# Recognizing a dehydratase: successive changes to a minibinder

The starting design is a 79-residue minibinder modelled against 3-hydroxylacyl-ACP dehydratase from Treponema.

Target sequence: MTDDALPQQMDRSMIEKLLPHKGKMFLQDRITSYDPEANIICTEFDVKEDCIFYDVAAGGIPGWASFEIMAQGISALASIKRILRHDMTPPKSGVVLSVTDFSAAQSVFKKGEVLYMTVSEDCCVGNVYKYFCRLYLDRDKTDLKIQTNISVMEVDDIRGVLENNV

Starting binder: MIEIIIKDGKPTVTKDEDEADYEVIVEPLDGGKSFAVVVRDADDKVVAAVFQYAEPGDTVTIKINIDEDKNSIHILKEI

The two are predicted to dock like this:
């Protein structure tokens, strides 16, 4: 996918080319906008029964599934930025994630609801990238349900770090 | 520190005394090929969740450190 062909809005099939996730684990239905200079992406996800987190008894997905949905938004923004920069460096084997100030107003998202998300890169210090993530139940983004900061640091030797981090 | 080791689809969770009040739930997904790791505090509120692929035949380690003073949870995992 070249930057000349990279659309401003993407459907599910286009987003699949940006992310390694597949099938029931692919949790992005639409990119409605992105701005690599402002470091922001807006995505949407339709809550449906074929989602990997779907709980039939609850009639929806648990609110904590939003962590993975938001992480896929982070990955989509990062992938778009790499494509636009023509960055061919190989991906690293591991990650340190830091979740800060998680706030949730809703414990279950029901089948048929549309989750509207914004992911913005708040800052970058060295190789640590901080993302501010928000999830709303409406397109106009007035009904905020989930908010968190997620920091991402990629690491080259994740197994060495895991073995020595005692 | 909280350590989750998933070996051949079987999760094992260990917690130090400092994390005694936190509950860690490891839920198998997609026929045991992947897992959701959910951390709940003493009030049974979710404070973090991560997804981890762990196919049969693999051993995968996740380490979680909780910093209550900064209201943050640090998760070290394989991609």
């Amino acid at each position: 996918m070249t930057d000349d062909a990279l659309p401003q809005q993407m459907d599910r099939s286009m987003i699949e080319k940006l992310l390694p996730h597949k099938g029931k684990m692919f949790l992005q239905d639409r990119i409605t906008s992105y701005d690599p200079e402002a470091n922001i992406i807006c995505t949407e996800f339709d809550v449906k029964e074929d989602c990997i987190f779907y709980d039939v008894a609850a009639g929806g997905i648990p609110g904590w599934a939003s962590f993975e949905i938001m992480a896929q938004g982070i990955s989509a923004l990062a992938s778009i930025k790499r494509i636009l920069r023509h960055d061919m460096t190989p991906p690293k084997s591991g990650v340190v994630l830091s979740v800060t100030d998680f706030s949730a107003a809703q414990s279950v998202f029901k089948k048929g609801e549309v989750l509207y998300m914004t992911v913005s890169e708040d800052c970058c210090v060295g190789n640590v990238y901080k993302y501010f993530c928000r999830l709303y139940l409406d397109r106009d983004k007035t009904d905020l349900k989930i908010q968190t900061n997620i920091s991402v640091m990629e690491v080259d030797d994740i197994r060495g770090v895991l073995e020595n981090n005692v | 520190m909280i350590e989750i080791i998933i070996k051949d689809g079987k999760p094992t969770v260990t917690k130090d005394e400092d994390e005694a009040d936190y509950e860690v739930i490891v839920e198998p997904l997609d026929g045991g090929k992947s897992f959701a790791v959910v951390v709940r505090d003493a009030d049974d509120k979710v404070v973090a969740a991560v997804f981890q692929y762990a196919e049969p035949g693999d051993t995968v380690t996740i380490k979680i450190n909780i910093d209550e003073d900064k209201n943050s949870i640090h998760i070290l995992k394989e991609i």

The binder's last strand pairs with the target strand running from Ser93 to Thr100. Its sheet covers the target's Trp64, Phe67, Met25, Ile52 and Phe53, while its edge meets the target helix bearing Ile158, Arg159 and Leu162.

All structures and binding effects here are model predictions, not experimental findings. Every change is made in the binder, and each trial is compared with the baseline, the best design so far.

## Trial 1

Lysine goes in place of Glu27, tyrosine in place of Val46 and asparagine in place of His74. Glu27 grazes the target's Trp64, Val46 rests against it, and His74 hydrogen-bonds to the target's Ser98. If edited this way, the binder is predicted to bind far less strongly. No reliable complex emerges, so the cause cannot be located.

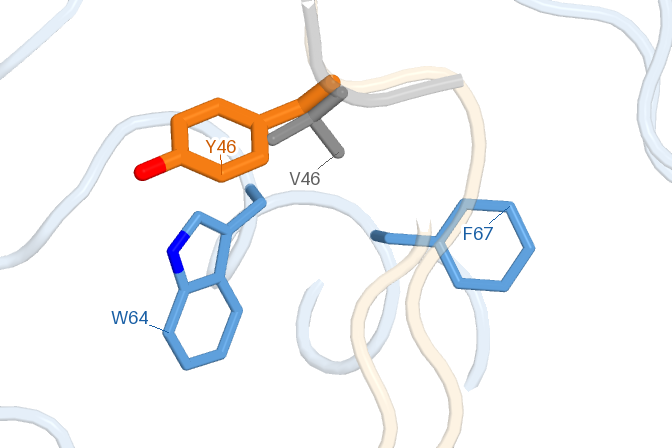
Tyrosine in place of Val46 near the target's Trp64 and Phe67, with the old side chain gray, the new one orange and target residues blue. In every panel, a dashed line is a polar contact in that particular model; the description keeps to bonds found in a majority of the models.

## Trial 2

Tyrosine in place of Val46 joins glutamine in place of Glu78 and leucine in place of Ile79. Glu78 forms a salt bridge with the target's Arg159, and Ile79 covers target residues Ser93 to Val95. Carrying these changes, the binder is predicted to attach much less firmly. Its placement becomes uncertain, perhaps partly because neutral glutamine cannot form a salt bridge.

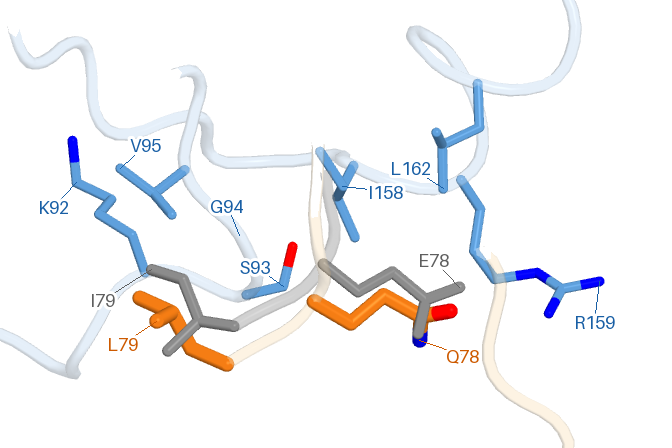
Leucine in place of Ile79 and glutamine in place of Glu78, near the target's Ser93, Val95 and Arg159.

## Trial 3

Leucine in place of Ala49, which sits against the target's Trp64 and Phe67, accompanies glutamine in place of the salt-bridging Glu78. The pair is expected to lower affinity sharply. Without a dependable structure, crowding of the aromatic rings and loss of charge are both plausible causes.

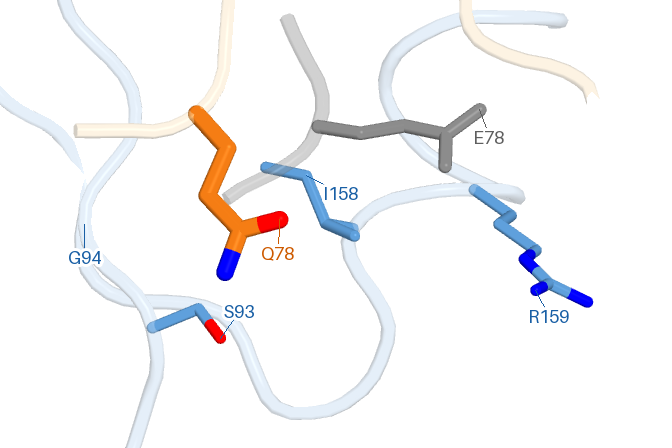
Glutamine in place of Glu78, near the target's Ile158 and Arg159.

## Trial 4

Leucine goes in place of Met1, which has no lasting target contact, and phenylalanine in place of Tyr53, which brushes the target's His21 and Met25. On evaluation, these changes badly hurt predicted binding.

The new ring grazes the target's Pro20, and binder Phe51 gains the target's His21. However, binder Leu29 and Phe51 lose the target's Phe53, and binder Ala36 loses the target's Trp64. Loosened hydrophobic packing may explain the loss, though why such mild changes cause it is unclear.

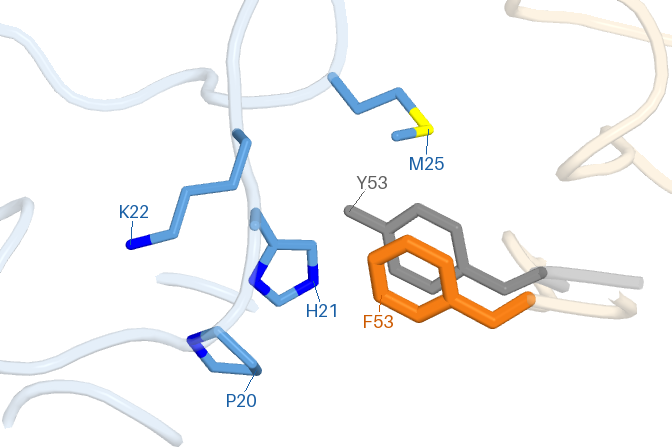
Phenylalanine in place of Tyr53, near the target's Pro20, His21 and Met25.

## Trial 5

Proline goes in place of Ala36, which touches the target's Trp64, and methionine in place of Lys77, whose backbone pairs with the target's Val95. Against the baseline, this variant loses heavily on predicted affinity. No convincing arrangement is found. Proline lacks a backbone amide hydrogen and may disrupt the binder's sheet.

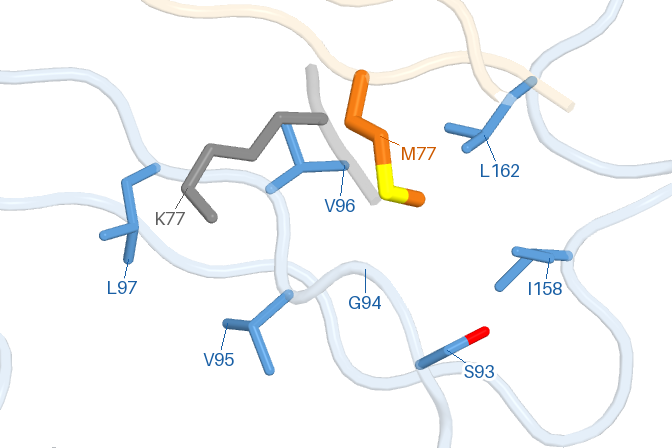
Methionine in place of Lys77, near the target's Val95, Val96 and Leu97.

## Trial 6

The changes are serine in place of Ala49, aspartate in place of Lys70 and valine in place of Glu78. The old residues meet the target's Trp64 and Phe67, its Thr100 (faintly) and its Ile158 and Arg159, respectively. If so edited, the binder is predicted to bind far less strongly. The complex is unresolved, but a hydroxyl among aromatic rings and a missing salt bridge could each be costly.

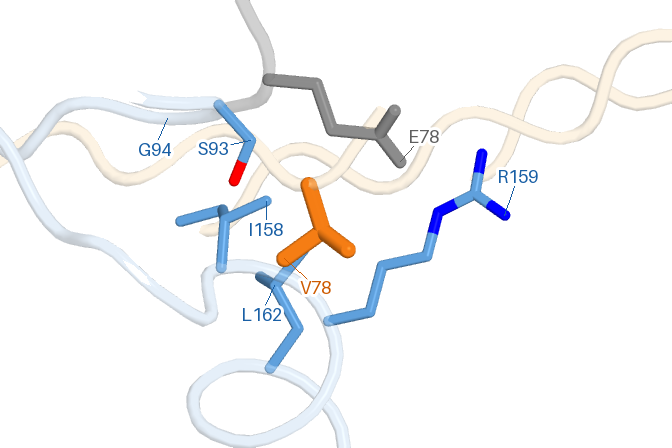
Valine in place of Glu78, overlaid on the earlier pose near the target's Ile158 and Arg159.

## Trial 7

Serine in place of Ala49, by the target's aromatic rings, comes with proline in place of Asn71, which hydrogen-bonds to the target's Asp101 and pairs with its backbone. Carrying both, the binder is expected to attach much less firmly. It finds no settled position. Proline could break the strand pairing, and serine may again be too polar.

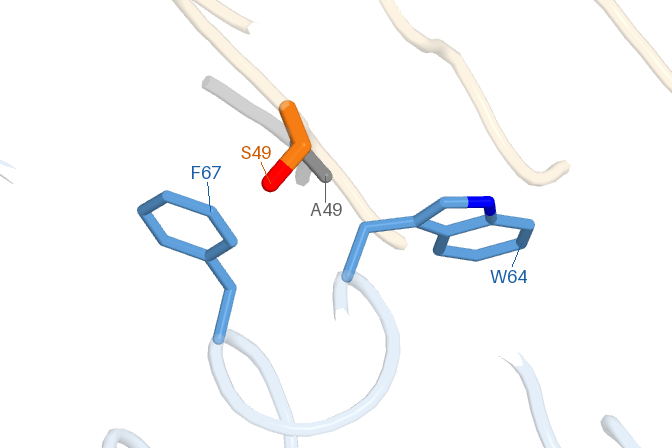
Serine in place of Ala49, overlaid on the earlier pose near the target's Trp64 and Phe67.

## Trial 8

Methionine goes in place of Leu29, which lies against the target's Ile52 and Phe53, and leucine in place of Ala49, beside the target's Trp64. These changes are expected to lower affinity greatly, and no reliable complex results. Both leucine and serine at position 49 accompany large losses, suggesting a site that needs something small and nonpolar.

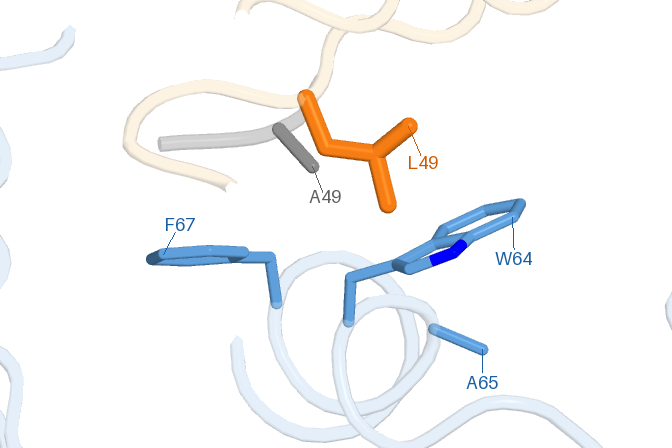
Leucine in place of Ala49, near the target's Trp64, Ala65 and Phe67.

## Trial 9

Glutamate goes in place of Lys63, which hydrogen-bonds to the target backbone at Leu162 and Asn165. Phenylalanine goes in place of Leu76, which nestles among the target's Val96, Ile158, Val161 and Leu162. When evaluated, the pair severely hurts predicted binding. The pose is uncertain, but glutamate cannot donate lysine's hydrogen bonds, and phenylalanine may overfill the hollow.

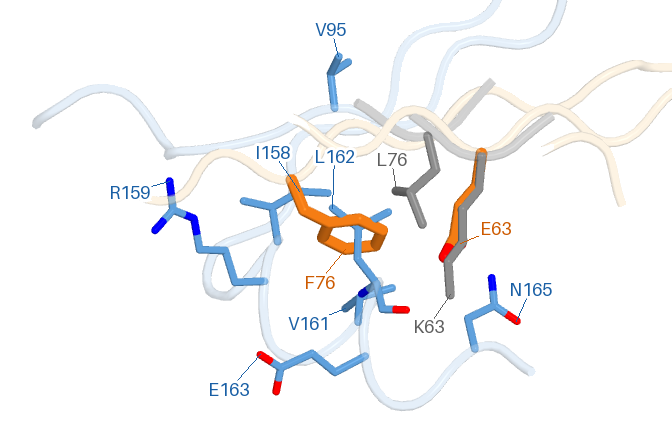
Phenylalanine in place of Leu76 and glutamate in place of Lys63, overlaid on the earlier pose near the target's Ile158, Leu162 and Asn165.

## Trial 10

Phenylalanine in place of Leu76, against the target helix, joins isoleucine in place of Ala48 and methionine in place of Ile73. Ala48 skims the target's Phe67, and Ile73 pairs with the backbone of its Val99. Against the baseline, the variant loses by a wide margin on predicted affinity. No trustworthy structure emerges, though added bulk is a reasonable suspect.

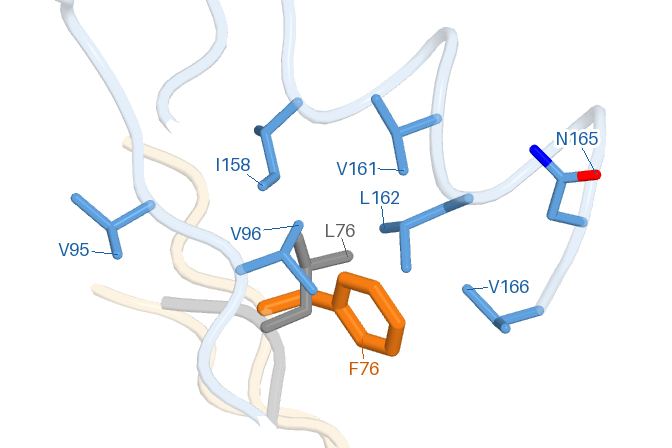
Phenylalanine in place of Leu76, near the target's Val96, Ile158, Val161 and Leu162.

## Trial 11

Phenylalanine goes in place of Ile75, isoleucine in place of Lys77 and valine in place of Ile79. These positions pair with the target backbone at Leu97, Val95 and Ser93. If edited thus, the binder is predicted to bind far less strongly, with no clear docking. All the new residues suit strands, so side-chain fit may be at fault.

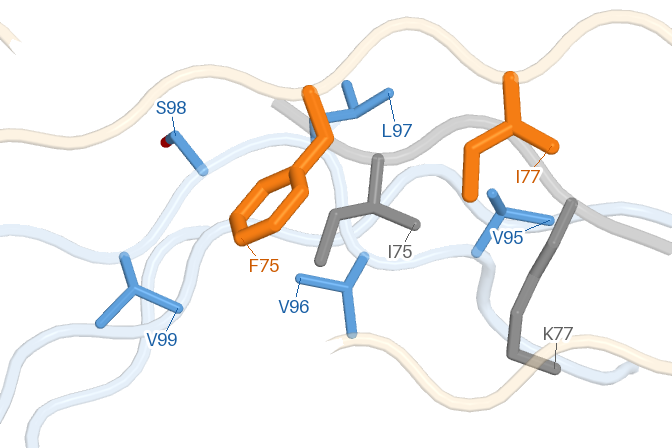
Phenylalanine in place of Ile75 and isoleucine in place of Lys77, along the target's Val95 to Val99.

## Trial 12

Leucine goes in place of Ala48, at the fringe of the target's Phe67, and valine in place of Ile79, over the target's Ser93 to Val95. Carrying these, the binder is predicted to attach much less firmly. The complex is again undefined. Leucine may crowd position 48, or the shorter valine may cover too little of the target strand.

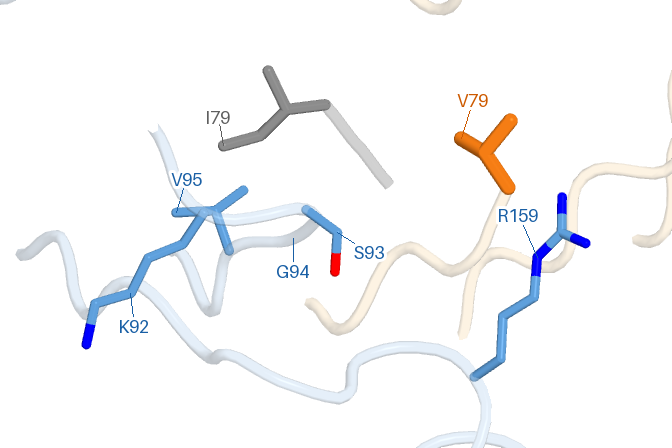
Valine in place of Ile79, overlaid on the earlier pose near the target's Ser93, Gly94 and Val95.

## Trial 13

Lysine goes in place of Glu27, valine in place of Phe51 and leucine in place of Ile79. Glu27 grazes the target's Trp64, Phe51 contacts its Met25, Ile52, Phe53 and Glu68, and Ile79 covers its Ser93 to Val95. The combination is expected to raise affinity, and all three changes enter the baseline.

Lys27 makes no lasting contact, Val51 gives up only the target's Ile52, and Leu79 keeps its predecessor's contacts. Binder Lys63 now packs against the target's Asn165, while binder Asn71 loses a hydrogen bond to the target's Asp101. The smaller valine may let the sheet seat better, but no change is isolated.

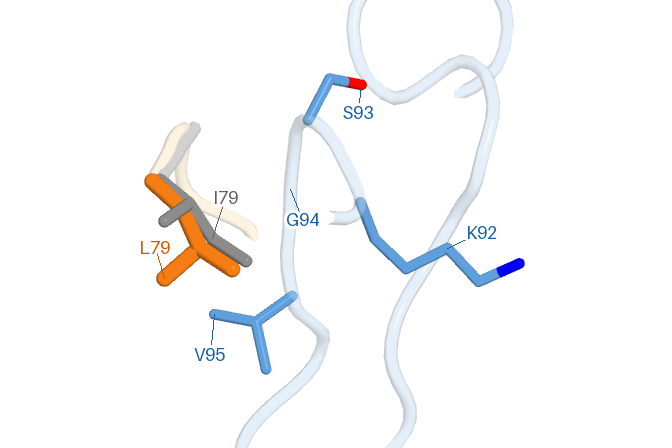
Leucine in place of Ile79, near the target's Ser93, Gly94 and Val95.

## Trial 14

Tyrosine goes in place of Val46, on the target's Trp64, and glutamine in place of Glu78, the partner of the target's Arg159. Aspartate goes in place of Glu55, which has no regular target contact. Evaluated together, they greatly hurt predicted binding.

Tyr46 retains the target's Trp64, Asp55 stays clear, and binder Leu76 gains the target's Val161. Gln78 still touches the target's Ile158 but loses Arg159. That broken salt bridge is the likeliest cause, since every variant lacking Glu78 fares poorly.

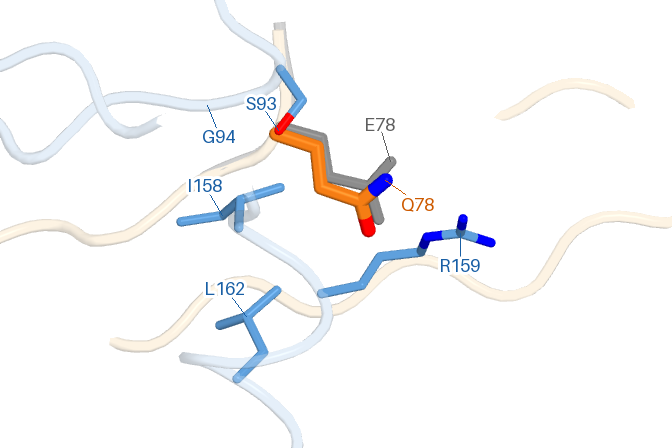
Glutamine in place of Glu78, near the target's Ile158, Arg159 and Leu162.

## Trial 15

Tyrosine in place of Val46 accompanies glutamate in place of Tyr53 and asparagine in place of His74. The old residues engage the target's Trp64, Met25 and Ser98, respectively. Against the baseline, this variant roughly ties on predicted affinity and is not kept. Tyr46 and Asn74 preserve their contacts, while Glu53 lets go of the target's Met25. The effects may be small or may cancel.

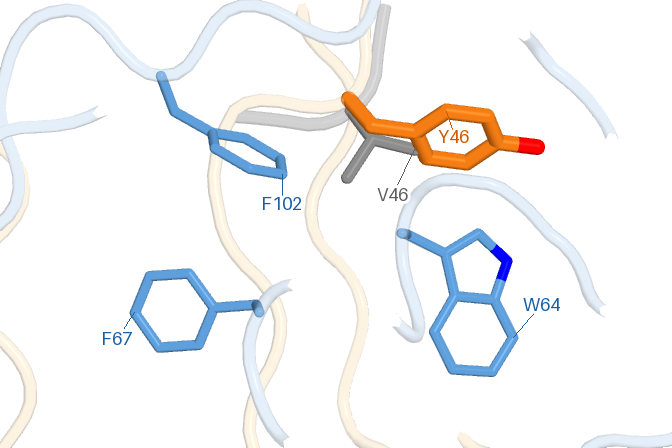
Tyrosine in place of Val46, near the target's Trp64, Phe67 and Phe102.

## Trial 16

Valine goes in place of Ser34, which just reaches the target's Met25, and tyrosine in place of Val46, on the target's Trp64. If edited this way, the binder is predicted to bind about as strongly, so the baseline stands. Val34 packs against the target's Met25 and Ile52, and binder Asn71 gains backbone pairing with the target's Asp101. Tyr46 still meets the target's Trp64, but its bulk may offset these gains.

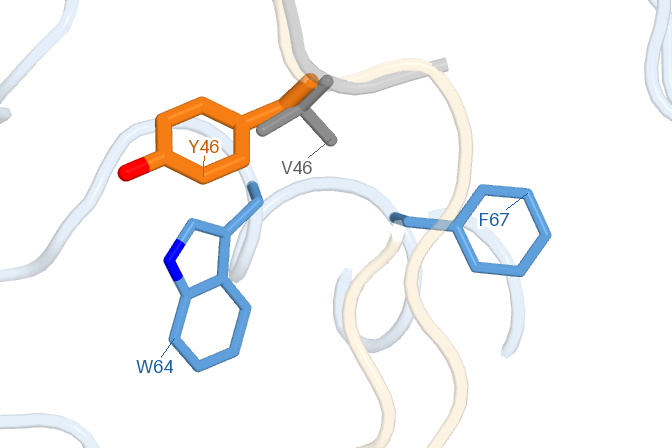
Tyrosine in place of Val46, near the target's Trp64 and Phe67.

## Trial 17

Glutamate goes in place of Tyr53, which rests on the target's Met25, and asparagine in place of His74, which hydrogen-bonds to the target's Ser98. Carrying both, the binder is predicted to attach more firmly and becomes the baseline.

Asn74 keeps the hydrogen bond and Glu53 has no stable contact, so the contacts do not explain the gain. Trial 15 differs only in having Tyr46, which indicates that valine suits that position better.

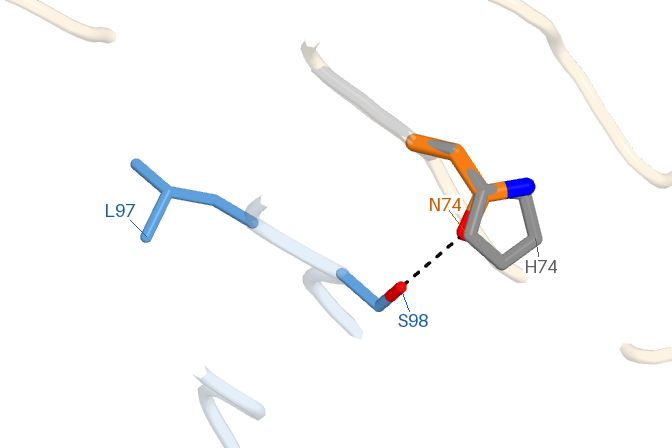
Asparagine in place of His74, near the target's Leu97 and Ser98.

## Trial 18

Alanine goes in place of Val24, which makes no persistent target contact, and valine in place of Ser34, at the edge of the target's Met25. The pair is expected to raise affinity, and both changes are kept.

Ala24 stays clear, while Val34 packs against the target's Met25 and Ile52. Binder Glu53 now reaches the same methionine, and binder Leu76 trades the target's Val96 for Ile158. A nonpolar side chain on this greasy patch plausibly helps, although Ala24 could contribute indirectly.

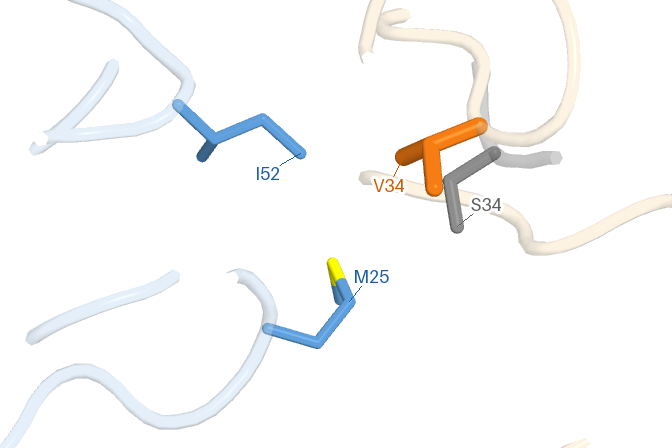
Valine in place of Ser34, near the target's Met25 and Ile52.

## What this target wants

The best design overall comes from trial 18. It carries Ala24, Lys27, Val34, Val51, Glu53, Asn74 and Leu79, and is predicted to bind far better than the start, through a confidently modelled interface.

Final binder: MIEIIIKDGKPTVTKDEDEADYEAIVKPLDGGKVFAVVVRDADDKVVAAVVQEAEPGDTVTIKINIDEDKNSINILKEL

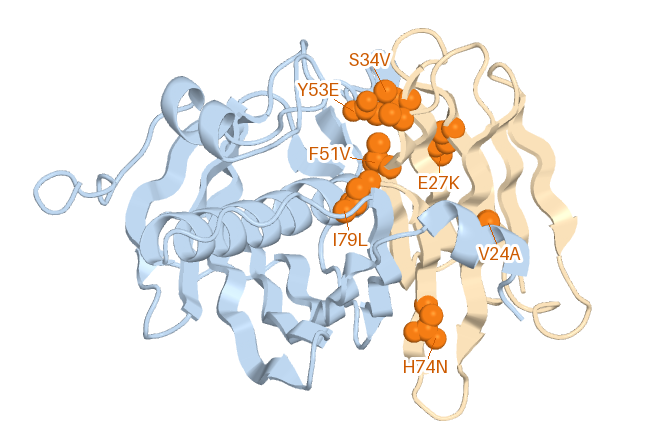
The final complex, with the target pale blue, the binder pale orange and side chains that differ from the start as orange spheres.

The predictions favor an unbroken binder strand, with positions 73, 75, 77 and 79 pairing with the target's Val99, Leu97, Val95 and Ser93, and a polar residue at 74 for its Ser98. At the target helix, they favor binder Glu78 opposite Arg159, Leu76 against Ile158 and Leu162, and Lys63 bonding to the backbone of Leu162.

Across the binder's sheet, the predictions favor compact nonpolar side chains: Ala36, Val38, Val46 and Ala49 over the target's Trp64, and Leu29, Val34 and Val51 over its Met25, Ile52 and Phe53.

They argue against removing the charge at binder position 78, enlarging 46, 48 or 76, replacing Ala49 with leucine or serine, shortening 79 to valine, and putting proline into strands. Most of these changes appear only in combination, so their individual costs remain inferences.